The target is a YceI family protein from Chitinophagales, possibly a single domain of it.

Target sequence: MKMIIVFLCLIGSYFRASSQDVLVSTNGSISFFSETPIENIDATSSQVIGALNVKTKSIFFKVPMKTFEFKKALMQEHFNENYIESDKYPYSTFNGSINEDIDLTKEGTYQVTATGKLNIHGVEKERTIPGTIVVSAGQIEINCAFDTKVVDHQIKIPTVVVQHIAEVVNVKVHSVMTPIKSER

Starting minibinder sequence: DFFRRRRRRRDDDDDRINKRIRILEVLLEMLESQVDKDGDDSDDDDSDKGRMKRLIRFLKKAVKDAEKGIEFKEEELQQLVQAVVKLMNVQS

A model of the two together, with the target as the first chain:
Amino acid sequence: MKMIIVFLCLIGSYFRASSQDVLVSTNGSISFFSETPIENIDATSSQVIGALNVKTKSIFFKVPMKTFEFKKALMQEHFNENYIESDKYPYSTFNGSINEDIDLTKEGTYQVTATGKLNIHGVEKERTIPGTIVVSAGQIEINCAFDTKVVDHQIKIPTVVVQHIAEVVNVKVHSVMTPIKSER
Amino acid sequence: DFFRRRRRRRDDDDDRINKRIRILEVLLEMLESQVDKDGDDSDDDDSDKGRMKRLIRFLKKAVKDAEKGIEFKEEELQQLVQAVVKLMNVQS
């Protein structure tokens, strides 16, 4: 193993200048919101991990489900144990590509869509999600918002509760992608 | 005070190593997706695509072992991150 890693590291060192094609984030923000007649549901994680390849326009997001914070600890416990089953499905992911023929090396604001596989609760669904990309100062800021249905990802809510918990959840993502630093 | 300061520095180093591992996991998933994007279902072990898939699977296992506490220096992990980025560029 270490010999293969050393060999790959030597190749990477030789092509260090070309590593600028991939931007990453480890502190992206994702929140979801659901409006109910009794109480609005709101949760946020600030530990979203993302990567964007500016040449291929491939984009990937991953969020540890246990990093979602709720205002009420009991609701957070139910989310993790009963609804999302975060011990069994510890991550949600999006793996896709930006559809539009834009140049992500050029500064500007772009309205885009990304088509890819959205995996929540171990259930993968293809989605096309709209978003805004701001390219500025060697960084790419990504904002998107979309709705998803809990039933689409086989999240089971007890029937007596379903009338008090909305079936549609609004998701918002914010991430600032920066170059991978090679050394400090 | 000395033990408290030493414990804090160690925790900061672990956080940086864990961030590198998390980045590496994401990059390997992106690379795997690039290889699979062709829609080619041929998993011939002798093809260039088959060799790349085996390499990616091996690297994903190696990174998972590093997460379980196999000692890697931050510099080694950063060099591996750069190598994976290079592989993605060759695939594009």

All structures described here are computed rather than measured, as is every judgment that a mutation strengthens, weakens or preserves binding.

The first step assesses p.Met30Ser/p.Gln78His/p.Gln79Thr, and the binder is predicted to underperform its parent, the starting design. In the parent, Met30 of helix 1 lies across the target's strand residues Ala51, Leu52, Asn53, Ser58 and Phe60. In helix 3, Gln78 hydrogen-bonds to the backbone of target Lys181, and Gln79 rests against target Cys9. The variant cannot be placed reliably. Serine is probably too small to replace methionine, but the three mutations are not separated.

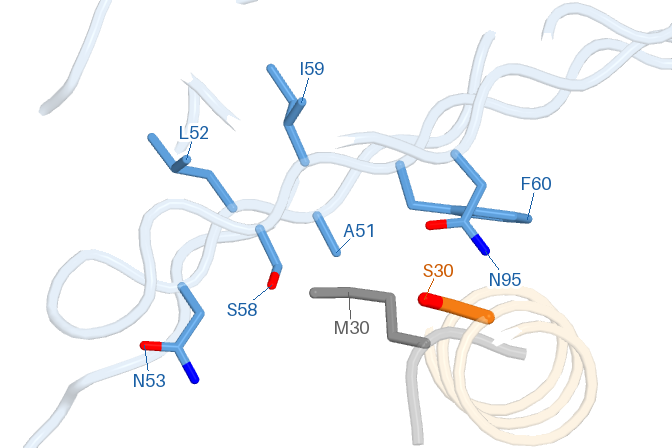
Close-up of p.Met30Ser near target Ala51, Ser58 and Phe60, with the old side chain in gray, the new one in orange and target residues in blue. The close-ups each come from a single predicted structure, whose polar contacts are dashed; the text goes by what most predictions agree on, which may be fewer bonds.

The p.Val85Glu variant keeps its predicted affinity. Val85, in helix 3, touches target Ser19 and Val22, whereas glutamate leans on target Ile180, presumably through its aliphatic stem. Binder Leu27 also gains contact with Ile180, while binder Asn89 loses its hydrogen bond to target Asp21. These changes may offset one another, and the parent is retained.

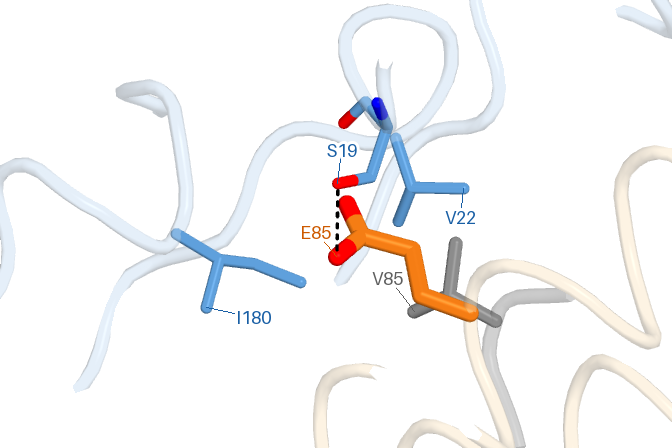
Close-up of p.Val85Glu with target Ser19, Val22 and Ile180.

With p.Leu27Val/p.Leu87Met/p.Asn89His, predicted binding suffers. In the parent, Leu27 of helix 1 only grazes the target, and Leu87 of helix 3 makes no consistent contact. Asn89 hydrogen-bonds to target Asp21 and the backbone of target Ser18. The variant has no dependable bound model, so the loss cannot be traced to one position, and the mutations are dropped.

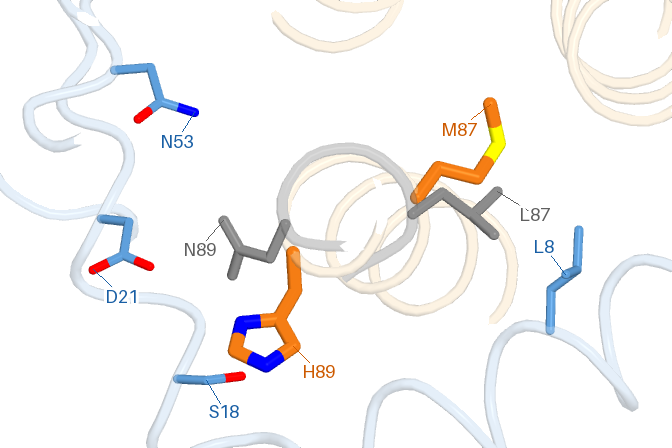
Close-up of p.Leu87Met/p.Asn89His, laid onto the parent's pose, with target Leu8, Ser18, Asp21 and Asn53.

When the binder is modified by p.Met30Glu alone, its computed affinity falls, and its position on the target becomes uncertain. Methionine offers a flexible, nonpolar chain to the surface around target Ala51 and Phe60. A carboxylate there would probably have to shed water without finding a compensating charge. Met30 stays.

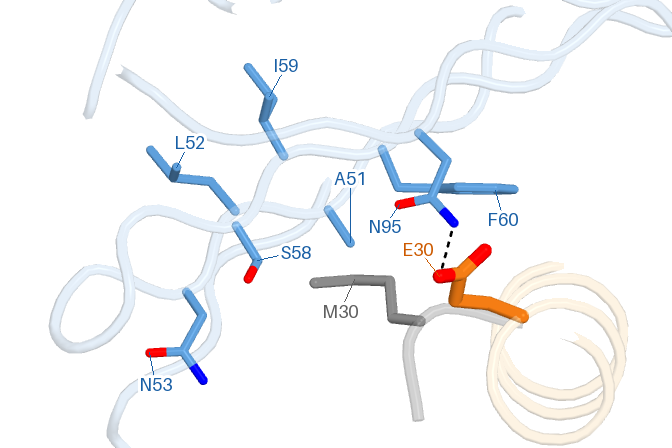
Close-up of p.Met30Glu with target Ala51, Leu52, Asn53, Ser58 and Phe60.

Set against the parent, p.Lys86Arg is predicted to be equivalent. Both side chains lie against target Phe15 from helix 3, and both are long and positively charged, which plausibly explains the tolerance. Binder Met30 loses contact with target Leu52 at no evident cost. The mutation is not adopted.

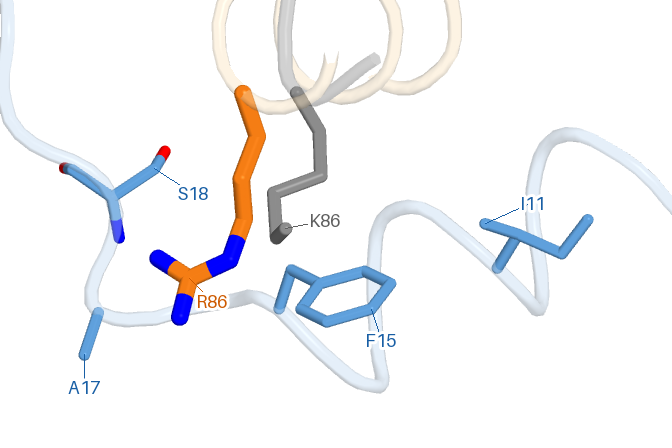
Close-up of p.Lys86Arg with target Ile11, Phe15, Ala17 and Ser18.

The next step assesses p.Glu25Arg, and the binder is expected to underperform the parent. Glu25, in helix 1, forms a salt bridge with Lys62 on a target strand. Arginine removes that pairing and would bring like charges together, a likely reason why no convincing complex emerges. The glutamate is kept.

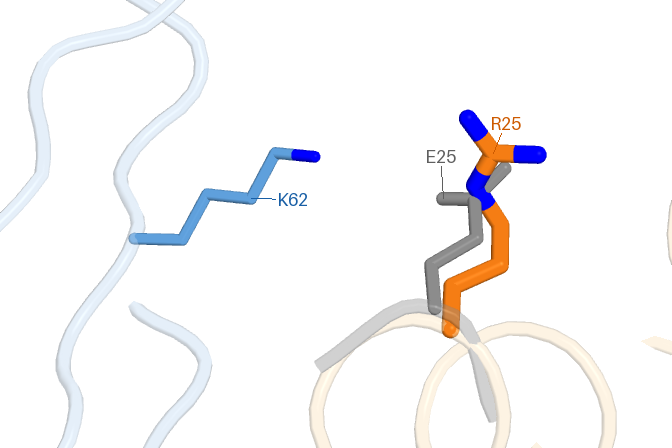
Close-up of p.Glu25Arg with target Lys62.

The p.Ile23Leu variant gains predicted affinity and becomes the parent. Isoleucine at this helix 1 position contacts target Val24 and Thr26; leucine keeps Val24 and exchanges Thr26 for Ile49. Branching farther from the backbone appears to let it reach a more hydrophobic partner, and leucine also suits helices well. Elsewhere, binder Asn89 trades its hydrogen bond to target Asp21 for one to the backbone of target Ser19, and binder Ser33 loses its bond to target Asn95.

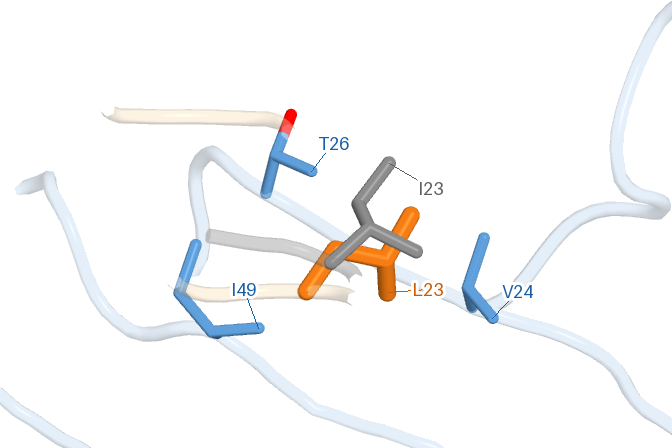
Close-up of p.Ile23Leu with target Val24, Thr26 and Ile49.

In the case of p.Lys19Asp/p.Leu80Met/p.Val85Ile, modelled binding suffers severely. In the parent, Lys19 of helix 1 touches target Thr26, Leu80 of helix 3 meets Leu8 on the target's helix, and Val85 sits against target Val22 and Ile180. No trustworthy arrangement is found for the variant. The charge reversal is the most drastic chemical change, but either hydrophobic substitution could also disturb the fit. None is carried forward.

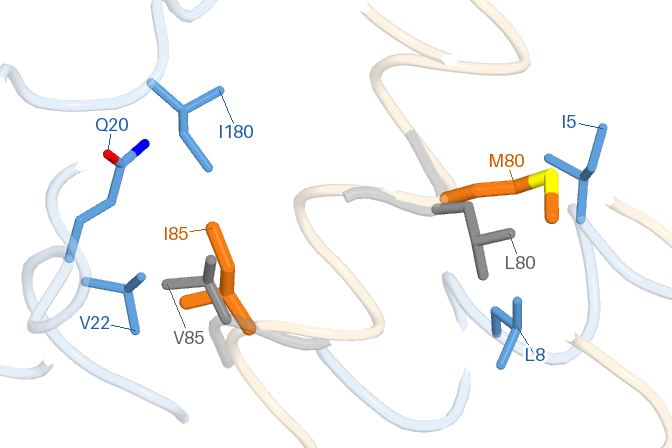
Close-up of p.Leu80Met/p.Val85Ile with target Ile5, Leu8, Val22 and Ile180.

Through p.Leu87Trp the binder acquires a much larger side chain, and its predicted affinity holds steady. Leu87 contacts target Phe15 in the current parent, whereas tryptophan merely brushes target Leu8, which binder Ala83 now also touches. The indole seems to be accommodated without finding a useful surface, and leucine remains.

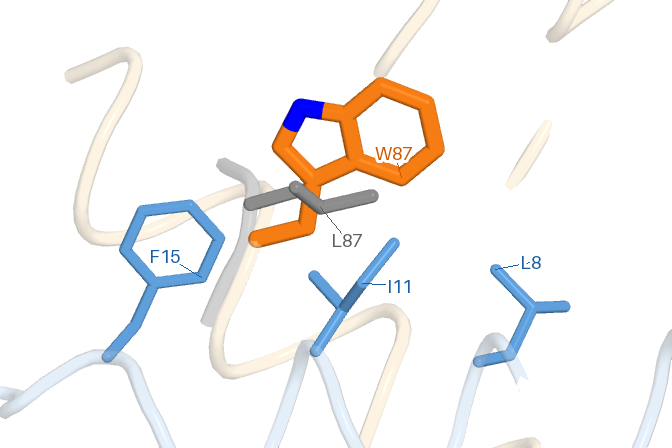
Close-up of p.Leu87Trp with target Leu8, Ile11 and Phe15.

Compared with the parent, p.Arg22Leu is predicted to bind better, and it is carried forward. Arg22, in helix 1, hydrogen-bonds to target Gln47 and lies along target Ile49, Pro64 and Tyr91. Leucine gives up the hydrogen bond but retains Ile49 and Tyr91. A compact nonpolar group probably suits this patch better than a flexible cation close to target Lys62. Binder Lys19 also gains a hydrogen bond to the backbone of target Thr26, and binder Ala83 meets target Leu8.

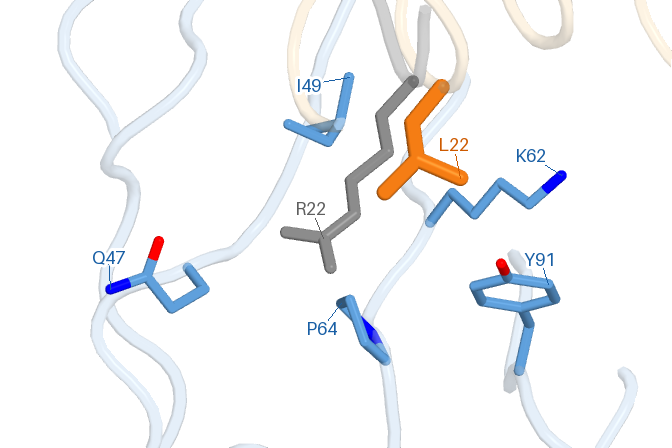
Close-up of p.Arg22Leu with target Gln47, Ile49, Lys62, Pro64 and Tyr91.

On assessment of p.Lys86Met, the binder is predicted to perform like the parent. Lysine here hydrogen-bonds to the backbone of target Gly12; methionine instead makes nonpolar contact with target Ile11 and Phe15, while binder Val90 loses Phe15. Together with the arginine result, this suggests that a long side chain serves at position 86 with or without a charge. Lysine is retained.

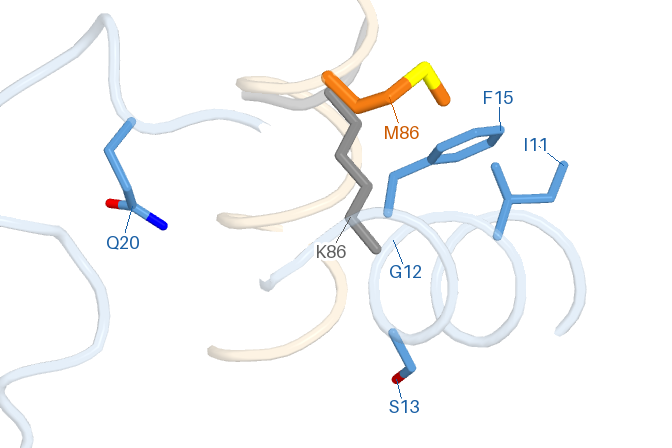
Close-up of p.Lys86Met with target Ile11, Gly12 and Phe15.

The p.Gln34His/p.Glu67Leu/p.Glu76Tyr variant loses computed affinity and is set aside. In the parent, Gln34 of helix 1 hydrogen-bonds to target Asn53, Glu67 of helix 2 hydrogen-bonds to target Tyr91, and Glu76 of helix 3 forms a salt bridge with target Lys2. Afterwards, His34 only skims target Thr56, Leu67 scarcely reaches target Met1, and Tyr76 preserves just the contact that glutamate made with target Ile5. The lost polar pairings plausibly account for the decline, though their individual shares are unknown.

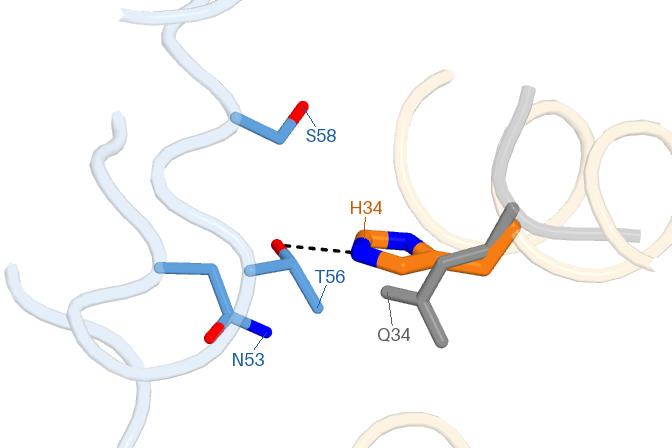
Close-up of p.Gln34His with target Asn53, Thr56 and Ser58.

As for p.Asn89Pro, predicted binding is unaffected. The asparagine's hydrogen bond to the backbone of target Ser19 disappears, and the proline's backbone bonds to target Asn53. Binder Gln34 gains a hydrogen bond to target Thr56, while binder Glu67 loses its bond to target Tyr91. Proline usually disrupts helices, but may be tolerated this near the end of helix 3. The parent is unchanged.

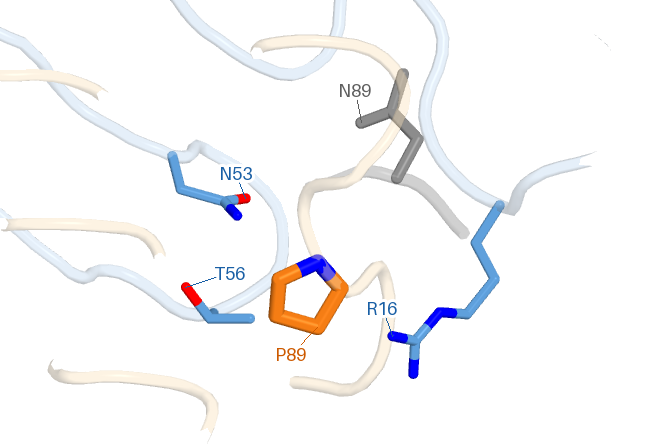
Close-up of p.Asn89Pro, with the old binder laid onto the new pose, showing target Arg16, Asn53 and Thr56.

When p.Asn89Tyr is introduced, expected affinity holds steady. Tyrosine also forfeits the bond to target Ser19 and makes only glancing contact with the target loop from Ala17 to Asp21, while binder Gln82 gains contact with target Ser182. Since both proline and tyrosine are accepted, the asparagine's hydrogen bond appears dispensable, although Asn89 stays in the parent.

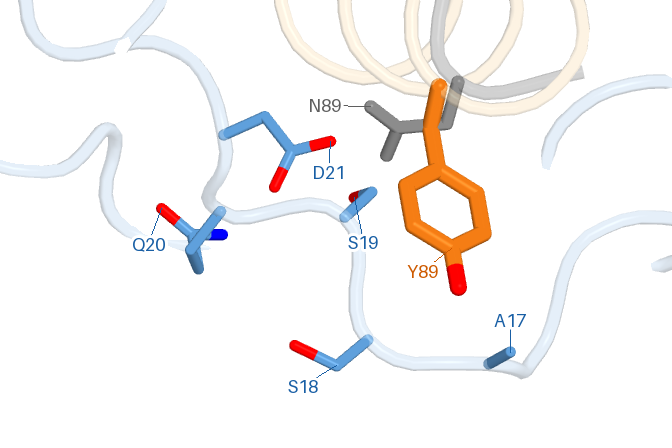
Close-up of p.Asn89Tyr with target Ala17, Ser18, Ser19 and Asp21.

Relative to the parent, p.Leu22Val is computed to be equivalent. Valine maintains the contacts with target Ile49 and Tyr91 and adds target Lys62. The earlier benefit of replacing arginine therefore seems to come from a modestly sized, uncharged hydrophobic group more than from leucine's exact shape. Leucine is kept.

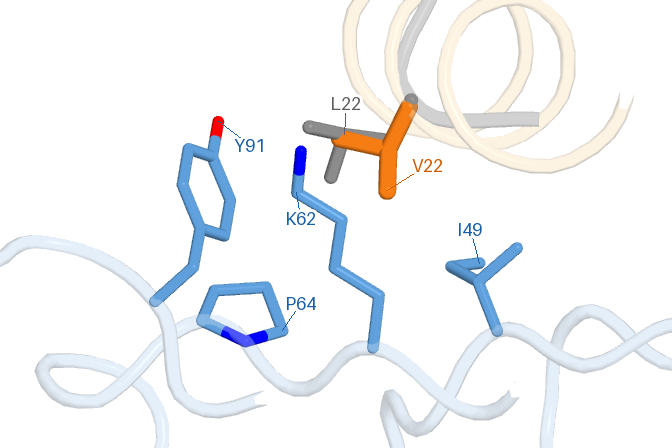
Close-up of p.Leu22Val with target Ile49, Lys62, Pro64 and Tyr91.

This step assesses p.Glu29Asp, and the binder is predicted to outperform the parent, which it replaces. Both acidic residues rest against target Phe60 from helix 1, and the only other change is that binder Met30 loses contact with target Leu52. Aspartate keeps the charge on a shorter side chain, but the contacts do not explain the gain.

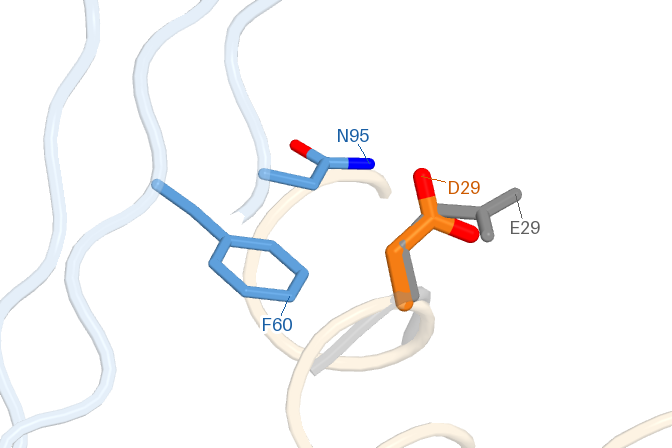
Close-up of p.Glu29Asp with target Phe60 and Asn95.

The p.Ala62Ile/p.Ala83Phe/p.Val85Leu variant gains predicted affinity and becomes the parent. Position 62, in helix 2, only grazes target Met1 both before and after. In helix 3, Ala83 hardly reaches the target's helix, whereas phenylalanine settles against target Leu8 and Gly12, where glycine's lack of a side chain may leave room for a ring. Leu85 preserves valine's contacts with target Val22 and Ile180. Binder Lys37 gains a hydrogen bond to target Ser97, while some contacts lapse, including that of binder Leu59 with target Leu8. Phe83 is an attractive explanation, but no variant isolates it.

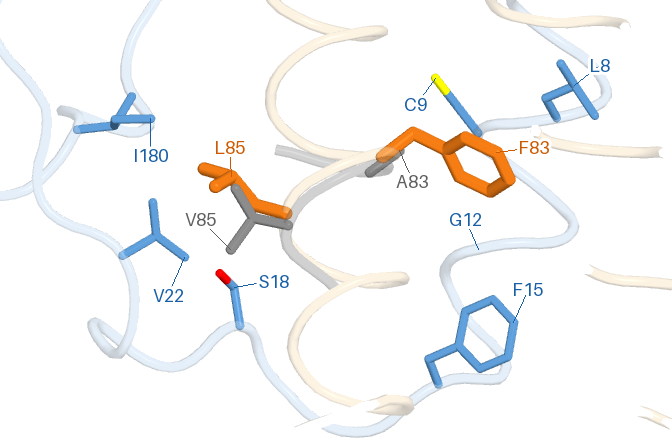
Close-up of p.Ala83Phe/p.Val85Leu with target Leu8, Gly12, Val22 and Ile180.

With p.Val26Tyr/p.Met30Leu/p.Gln82Tyr, predicted binding suffers greatly, and the parent is retained. Val26, in helix 1, fits against target Ile49, Phe60 and Lys62, and nearby Met30 covers target Ala51, Ser58 and Phe60. Gln82, in helix 3, hydrogen-bonds to the backbone of target Lys181. The variant yields no credible bound structure. Tyrosine may crowd the space that valine occupies, leucine may lack methionine's reach, and the glutamine's bond may be missed, but these possibilities cannot be distinguished.

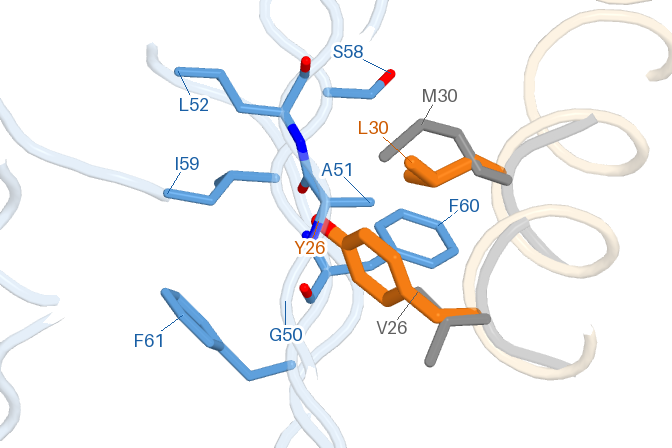
Close-up of p.Val26Tyr/p.Met30Leu, laid onto the parent's pose, with target Ala51, Ser58 and Phe60.

The best design overall carries p.Arg22Leu/p.Ile23Leu/p.Glu29Asp/p.Ala62Ile/p.Ala83Phe/p.Val85Leu. It is predicted to bind far better than the starting design, and its interface is modelled with confidence.

Final sequence: DFFRRRRRRRDDDDDRINKRILLLEVLLDMLESQVDKDGDDSDDDDSDKGRMKRLIRFLKKIVKDAEKGIEFKEEELQQLVQFVLKLMNVQS

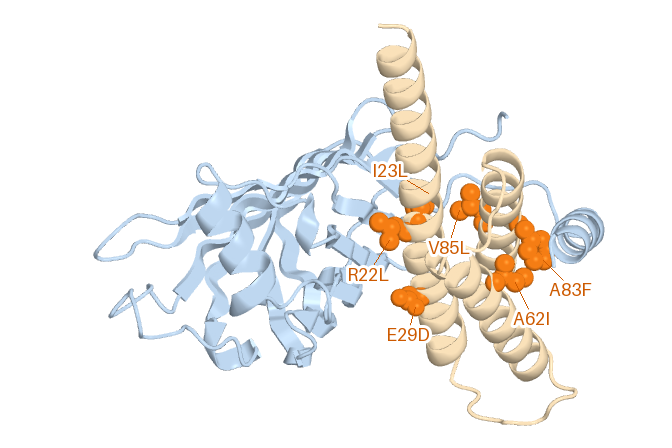
The whole final complex, with the target in pale blue, the binder in pale orange and the side chains that differ from the start as orange spheres.

The predictions favor a binder that lays a hydrophobic face of helix 1 across the target's strands. Position 22 prefers leucine or valine to arginine beside target Ile49 and Tyr91, and position 23 prefers leucine to isoleucine against target Val24 and Ile49. Val26 and Met30 cover the surface around target Phe60 and are best preserved: every variant altering either fares worse, although only p.Met30Glu is tested alone. Alongside this face, the predictions favor glutamate at position 25 to pair with target Lys62, and aspartate over glutamate at position 29.

On helix 3, the favored combination places an aromatic residue at position 83 against target Leu8 and Gly12, and leucine at position 85 against target Val22 and Ile180, together with isoleucine at position 62 in helix 2. Positions 85, 86, 87 and 89 each accept quite different side chains singly, with no predicted benefit. The changes to avoid are a carboxylate at position 30, a positive charge at position 22 or 25, and the joint removal of the polar groups that Gln34, Glu67 and Glu76 present to target Asn53, Tyr91 and Lys2.